Client: The target is the Miro domain of human Mitochondrial Rho GTPase 1: RNVFRCNVIGVKNCGKSGVLQALLGRNLMRQKKIREDHKSYYAINTVYVYGQEKYLLLHDISESEFLTEAEIICDVVCLVYDVSNPKSFEYCARIFKQHFMDSRIPCLIVAAKSDLHEVKQEYSISPTDFCRKHKMPPPQAFTCNTADAPSKDIFVKLTTMAMY

The starting minibinder is: NSSDESVRKLSREELIELIEALLHMYESLSAERRRIIEAKLPFMSKSELIRLYMELRRIVEEEQREEERQ

Here is the predicted structure of the unmutated complex.
């Protein structure tokens, strides 16, 4: 397999647009217009895994109380919270527990806007403890602030998780 | 040209997935025209799908370059 689907999930304005554009080298703020018309957002990411070219399809899933079956079916899930927004991790935890905790679909938690001052998340346990409890990799720090070039490590990790 | 070789290694189903994503990224394409193209995809040969993918990729890349200049 060479094409893998990644659903990107998080509260509105949590930085998932930055995740979608980091490998395209584009400012996602200029592409928000497309989402309003279709209530969805896509990106195609070419990722090299051990010298082999893979395609990671990123699909921005709108914030919602529930996900549809079409929004649950994917190869890997990217759950995004904002380190500076104390209410943003609770959404990630709820969606994981509702739809993915008992599934075989791998999940990665991304701590977005990692260049900003980190605040305590309003949830019963920390994101790090949540990942440990559910046997997930630790939260992956991410920022699209151009002062430091965006890391592409999360896309390689997502693709590798989707493959194995 | 390097991406031409990698695209030829994809299955028809994988090509269709990429094309559907590009159709949703194509800002100037109407929803009506998108649905017409999507309905044809299951009946297209692999060579036709590759040509469509390359054309759509070129168009979407040009649209994104146009936006960056603004």
């Amino acid at each position: 397999r060479n094409v893998f689907r990644c659903n990107v999930i998080g509260v509105k304005n949590c930085g998932k647009s930055g995740v979608l554009q980091a490998l395209l080298g584009r400012n996602l703020m200029r592409q928000k217009k497309i989402r309003e018309d279709h209530k969805s957002y896509y990106a195609i990411n070419t990722v090299y895994v051990y010298g082999q070219e893979k395609y990671l399809l990123l699909h921005d899933i709108s914030e919602s109380e529930f996900l549809t079956e079409a929004e649950i079916i994917c190869d890997v899930v990217c759950l995004v919270y904002d380190v500076s927004n104390p209410k943003s991790f609770e959404y990630c935890a709820r969606i994981f527990k509702q739809h993915f905790m008992d599934s075989r679909i791998p999940c990665l938690i991304v701590a977005a806007k990692s260049d900003l001052h980190e605040v305590k998340q309003e949830y019963s346990i920390s994101p790090t403890d949540f990942c440990r409890k559910h046997k997930m990799p630790p939260p992956q720090a991410f920022t699209c602030n151009t002062a430091d070039a965006p890391s592409k490590d999360i896309f390689v990790k997502l693709t590798t998780m989707a493959m194995y | 040209n390097s991406s031409d070789e990698s695209v030829r290694k994809l299955s028809r189903e994988e090509l269709i997935e990429l094309i559907e994503a590009l159709l949703h990224m194509y800002e100037s394409l109407s929803a009506e025209r998108r649905r017409i193209i999507e309905a044809k995809l299951p009946f297209m040969s692999k060579s036709e799908l590759i040509r469509l993918y390359m054309e759509l990729r070129r168009i979407v890349e040009e649209e994104q370059r146009e936006e960056e200049r603004q």

Consultant: All structures and outcomes here come from computation, not from laboratory measurement.

Client: The first candidate is p.Ala21Thr, in the binder's second helix, where alanine rests against target Ile44. What happens?

Consultant: It is predicted to improve binding and becomes the baseline, the design that further substitutions build on. Thr21 keeps target Ile44 and adds Tyr42, although binder Leu18 loses target Leu57. The branched side chain probably fills space that alanine leaves empty.

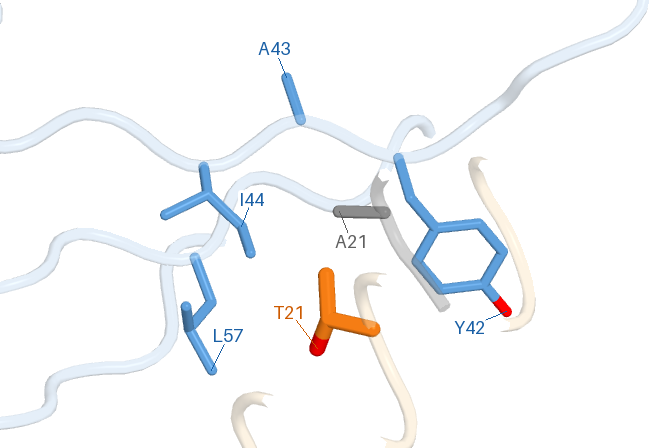
The p.Ala21Thr site, with the old side chain gray, the new one orange, and target Tyr42, Ala43, Ile44 and Leu57 blue. The close-ups each come from a single predicted structure, whose polar contacts are dashed; the text counts only contacts that most of the models share.

Client: What about p.Ser2Phe? This loop serine only grazes target Tyr48 and Glu53.

Consultant: Computed binding goes down, so the baseline stays. Phe2 lies against target Ile44, Asn45 and Tyr55, with a backbone hydrogen bond to Asn45, and the binder sits differently. In this sequence, the ring may compete for surface that the second helix uses.

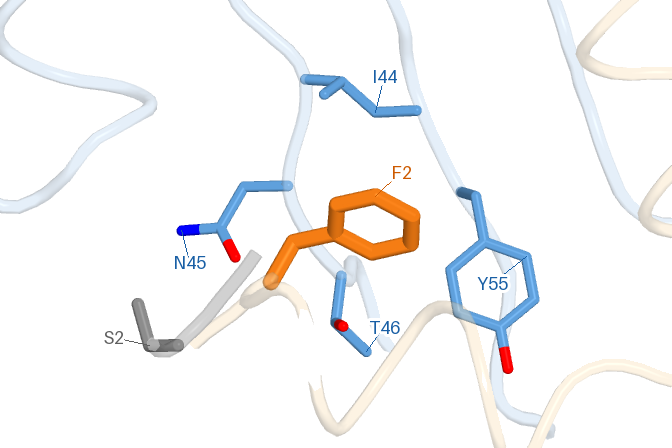
The p.Ser2Phe site near target Ile44, Asn45 and Tyr55, with the old binder overlaid on the new pose.

Client: And p.His24Lys, where the second helix meets target Tyr42?

Consultant: This outperforms in silico and is carried forward. Lys24 still touches Tyr42, and binder Glu17 gains a salt bridge to target Arg5. Lysine may suit the spot by laying its hydrocarbon stem along the ring while its charge stays in water.

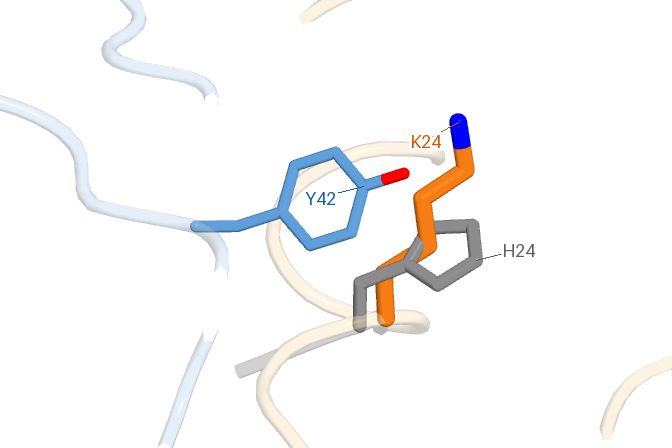
The p.His24Lys substitution beside target Tyr42.

Client: Suppose p.Ser2Phe comes with p.Glu27Leu and p.Glu67Leu. Ser2 skims target Glu53, loop residue Glu27 skims target His38, Lys39 and Ser40, and Glu67 in the fourth helix has no stable partner.

Consultant: That is a far poorer predicted binder and is dropped. Phe2 again reaches target Ile44, Asn45 and Tyr55 in an altered pose. Leu27 holds no contact, and Leu67 just brushes target Tyr41. The shift resembles that with Phe2 alone, but the larger loss cannot be assigned to one substitution.

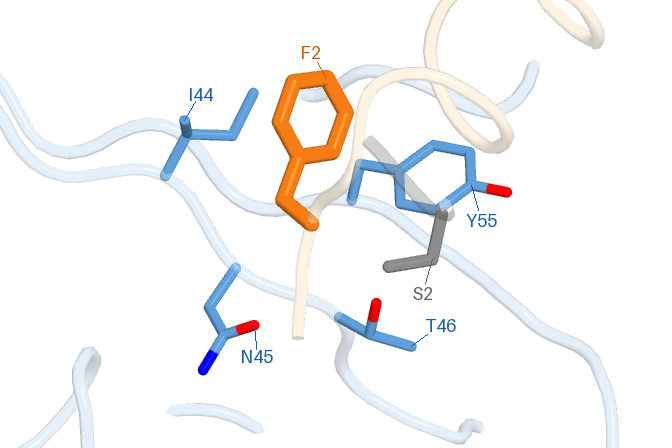
The p.Ser2Phe site with target Ile44, Asn45, Thr46 and Tyr55, the old binder superimposed on the new pose.

Client: How does p.Arg69Tyr fare? This fourth-helix arginine makes no lasting target contact.

Consultant: Computed binding is essentially unchanged, and Arg69 stays. Tyrosine finds no partner either, which probably explains the tie, while contacts elsewhere are both gained and lost.

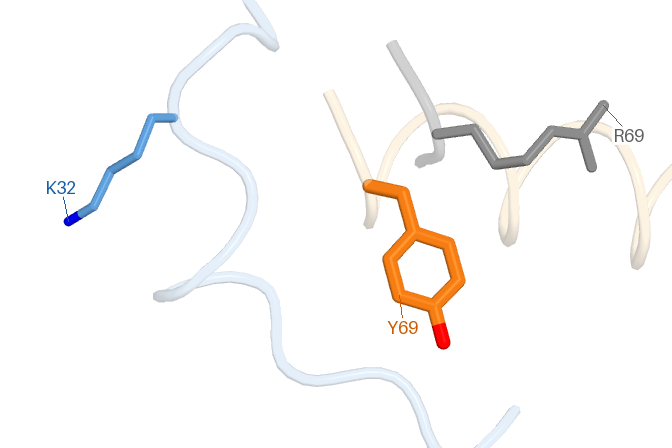
The p.Arg69Tyr substitution with target Lys32.

Client: Next are p.Ser2Lys, p.Leu18Met and p.Lys24Ile together. Ser2 grazes target Glu53, second-helix Leu18 sits against target Ile44 and Tyr55, and Lys24 against target Tyr42.

Consultant: The candidate underperforms in silico and is set aside. Lys2 has no regular partner, Met18 adds target Val3, and Ile24 keeps Tyr42. Binder Glu17 loses its salt bridge to target Arg5 and lies near target Asp75. That pairing of negative charges may contribute, though no single cause is isolated.

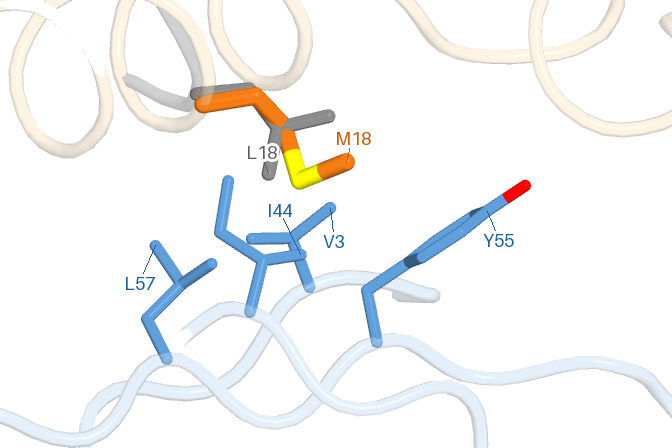
The p.Leu18Met substitution among target Val3, Ile44, Tyr55 and Leu57.

Client: What of p.Glu17Arg, p.Thr21Val and p.Leu23Glu, all in the second helix? Glu17 touches target Val3 and pairs with Arg5, Thr21 touches target Tyr42 and Ile44, and Leu23 has no settled contact.

Consultant: They are predicted to impair binding, so the baseline holds. Arg17 puts a positive charge beside target Arg5, Val21 keeps only Ile44, and Glu23 stays unengaged. Trading attraction for repulsion is a plausible cause, but losing Tyr42 could also matter.

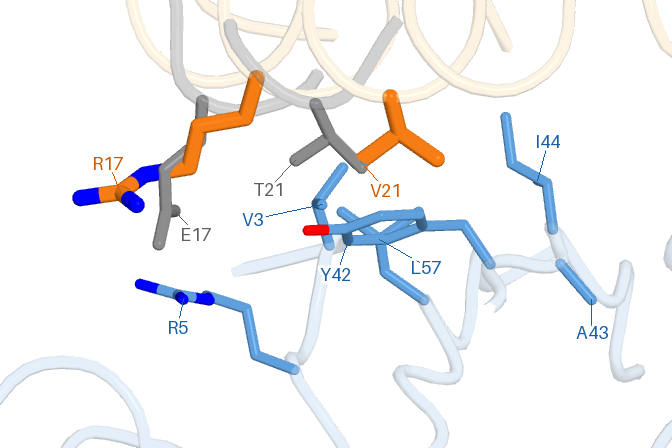
The p.Thr21Val and p.Glu17Arg substitutions with target Val3, Arg5, Tyr42 and Ile44.

Client: Another candidate combines p.Ser2Phe, p.Glu17Leu and p.Glu67Leu. Beforehand, Ser2 brushes target Glu53, Glu17 engages target Val3 and Arg5, and Glu67 lacks a consistent partner.

Consultant: Computed binding goes up slightly, and all three enter the baseline. Leu17 nestles against target Val3, Arg5 and Leu57, while Leu67 meets target His38. This time Phe2 only skims target Thr46 and Glu53, and the pose holds. Nonpolar packing at position 17 may make up for the lost salt bridge, although the credit cannot be divided.

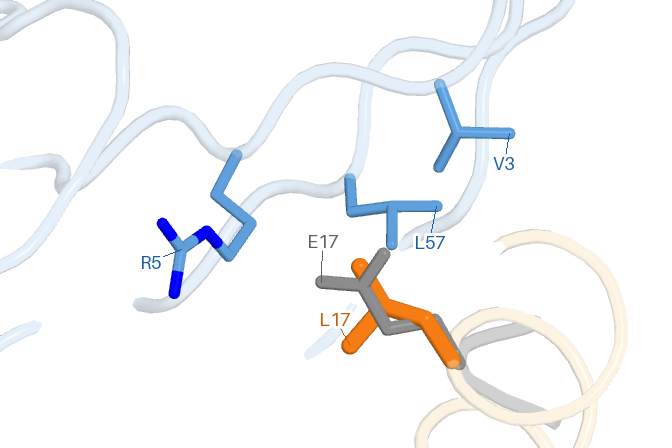
The p.Glu17Leu substitution with target Val3, Arg5 and Leu57.

Client: And p.Glu27Leu alone? The glutamate makes only glancing contact with target His38, Lys39 and Ser40.

Consultant: It gives a better predicted binder and is kept. Leu27 settles against His38, so the gain may come from closer contact with that ring or from removing the charge. Its earlier appearance in a losing combination is thus a poor guide to its effect here.

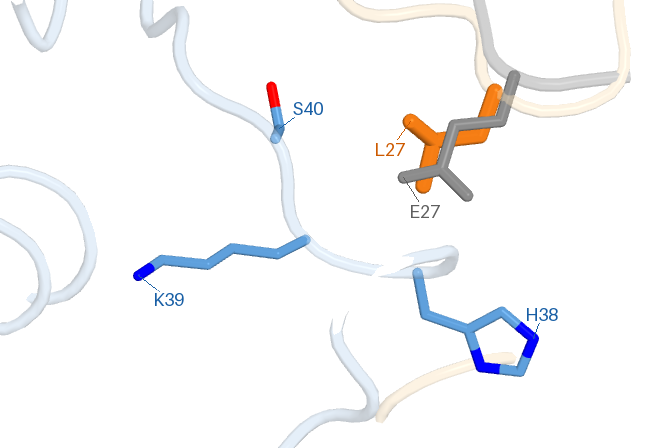
The p.Glu27Leu substitution beside target His38, Lys39 and Ser40.

Client: What about p.Glu5Lys and p.Arg8Tyr in the first helix, plus p.Tyr26Arg in a loop? None of the old residues reliably touches the target.

Consultant: Predicted binding stays about level, and none is adopted. The new side chains also remain off the target. Binder Leu17 loses target Val3 and Leu57, and binder Leu27 loses target His38, so the contacts do not readily explain the tie.

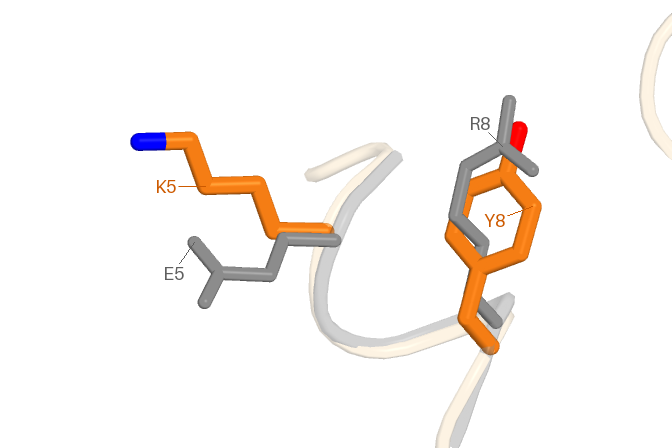
The p.Glu5Lys and p.Arg8Tyr substitutions, with no target residue near enough to draw.

Client: Now take p.Phe2Ile, p.Arg8Tyr and p.Leu18Val. Here Phe2 and Arg8 have no firm contacts, while Leu18 touches target Val3, Ile44 and Tyr55.

Consultant: The candidate roughly matches the baseline in silico and does not replace it. Ile2 reaches target Tyr55, Tyr8 stays unengaged, and the shorter Val18 retains only Val3. Gains elsewhere, including binder Leu67 against target Arg30, may offset the lost packing.

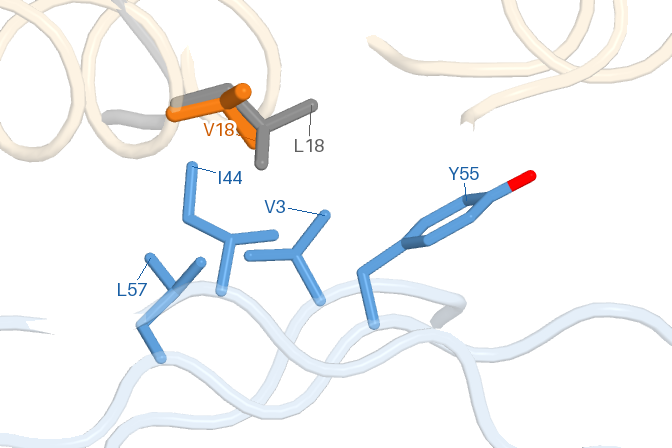
The p.Leu18Val substitution among target Val3, Ile44, Tyr55 and Leu57.

Client: How about p.Ser3Asn, p.Tyr53Val and p.Gln70Tyr? Loop residue Ser3 grazes target Glu53 and Tyr55, binder Tyr53 in the fourth helix grazes target Tyr55, and terminal Gln70 has a backbone hydrogen bond to target Lys32.

Consultant: Together they are predicted to improve binding and form the new baseline. Asn3 makes a backbone hydrogen bond to target Glu53, Val53 has no stable contact, and Tyr70 brushes target Lys33. Binder Thr21 gains target Leu57 and binder Leu27 gains target Ser40, but binder Ser6 loses its hydrogen bonds to target Glu53 and Tyr55. Subtly better seating is possible, though the contacts give no clear explanation.

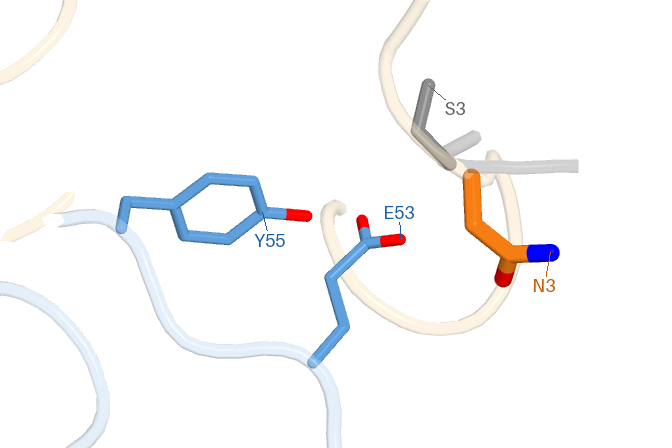
The p.Ser3Asn substitution near target Glu53 and Tyr55.

Client: What does p.Leu27Asn do, given that leucine rests on target His38 and Ser40?

Consultant: Computed binding hardly moves, and Leu27 stays. Asn27 touches His38 and hydrogen-bonds to it. This suggests that the position suits an uncharged residue that reaches His38, whether polar or nonpolar.

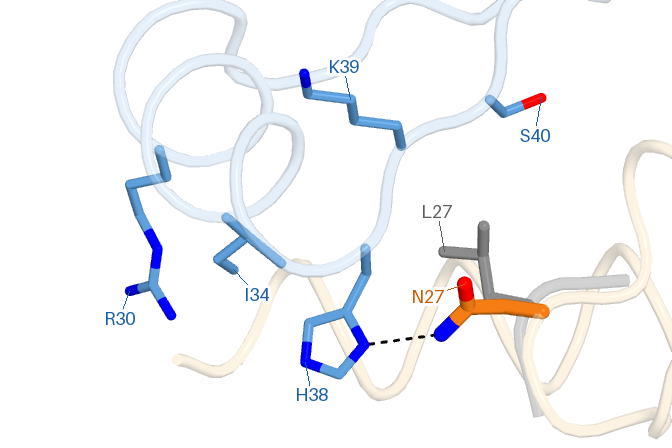
The p.Leu27Asn substitution with target Arg30, His38 and Ser40.

Client: Consider p.Thr21Ile, p.Lys24Leu and p.Glu68Trp. Thr21 touches target Tyr42, Ile44 and Leu57, Lys24 touches target Tyr42, and fourth-helix Glu68 forms a salt bridge with target Arg26.

Consultant: This is a poorer predicted binder and is not kept. Ile21 and Leu24 retain the same partners. Trp68 spreads over target Leu24, Arg26, Gln31 and Ile34 but gives up the salt bridge. That lost charge pair or crowding at position 21 could be responsible; the combination cannot tell us which substitution matters.

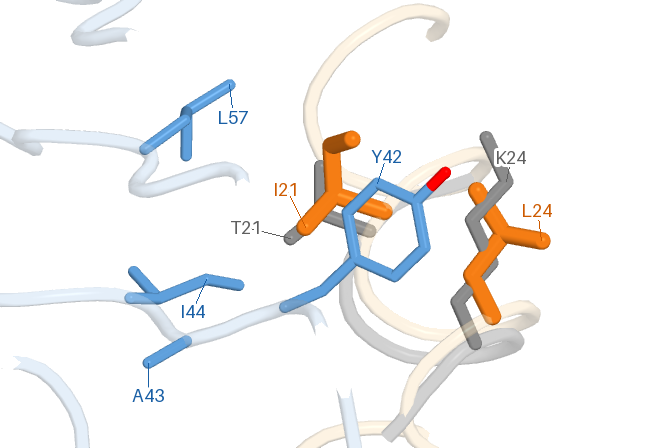
The p.Thr21Ile and p.Lys24Leu substitutions with target Tyr42, Ala43, Ile44 and Leu57.

Client: And p.Leu17Trp, where leucine lies against target Val3, Arg5 and Leu57?

Consultant: Computed binding goes down sharply, so Leu17 remains. Trp17 contacts target Val3, Phe4 and Arg5, loses Leu57, and the binder docks differently. The bulky ring probably cannot fit where leucine does.

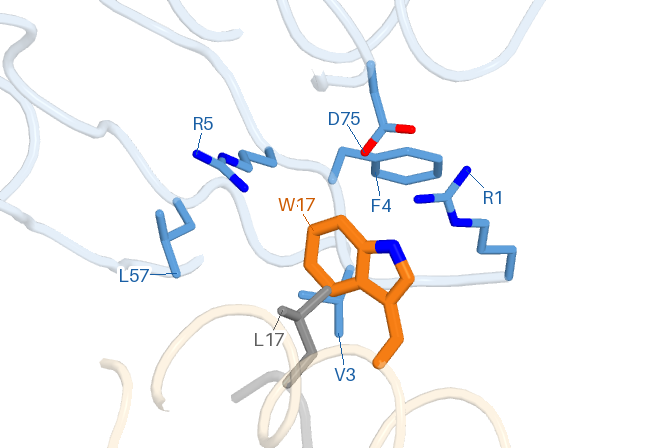
The p.Leu17Trp substitution with target Val3, Phe4, Arg5 and Leu57.

Client: Which design comes out best overall?

Consultant: It carries p.Ser2Phe, p.Ser3Asn, p.Glu17Leu, p.Ala21Thr, p.His24Lys, p.Glu27Leu, p.Tyr53Val, p.Glu67Leu and p.Gln70Tyr. It is a far better predicted binder than the starting design, with a confidently modelled interface. Its sequence is: NFNDESVRKLSREELILLIETLLKMYLSLSAERRRIIEAKLPFMSKSELIRLVMELRRIVEEEQRELERY

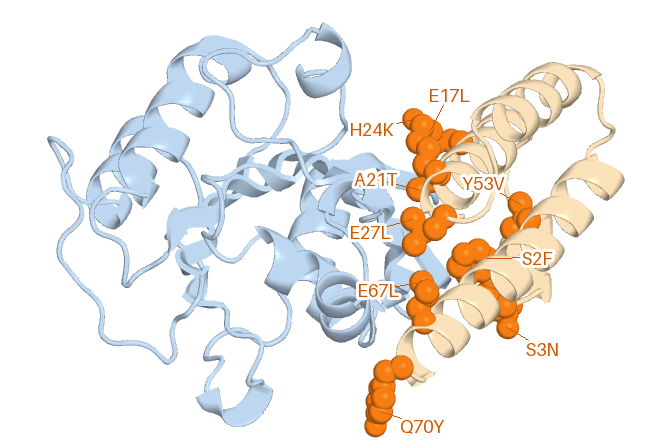
The final complex, with the target pale blue, the binder pale orange and side chains that differ from the start as orange spheres.

Client: So what does this target want from a binder?

Consultant: The predictions favor a largely nonpolar helix face laid across the target's strand residues Val3, Tyr42, Ile44 and Leu57. Binder Leu17, Leu18, Thr21, Leu22 and Met25 supply it, with a medium-sized hydrophobic residue at 17, compact threonine at 21, and lysine at 24 alongside target Tyr42. An uncharged residue at binder position 27 suits target His38.

Around that core, binder Leu10 covers target Asn2, Val3 and Tyr55, and binder Glu14 hydrogen-bonds to the target backbone. Binder Asn3 meets target Glu53, and binder Glu68 pairs with target Arg26, though none of these outer contacts is tested alone.

The predictions argue against tryptophan at binder position 17 and, less certainly, against a positive charge there or purely hydrophobic replacements at 21, 24 and 68. Phe2 calls for care: it rests on target Ile44 and Tyr55 in the final model, but in some other sequences it accompanies a shifted pose and poorer predicted binding.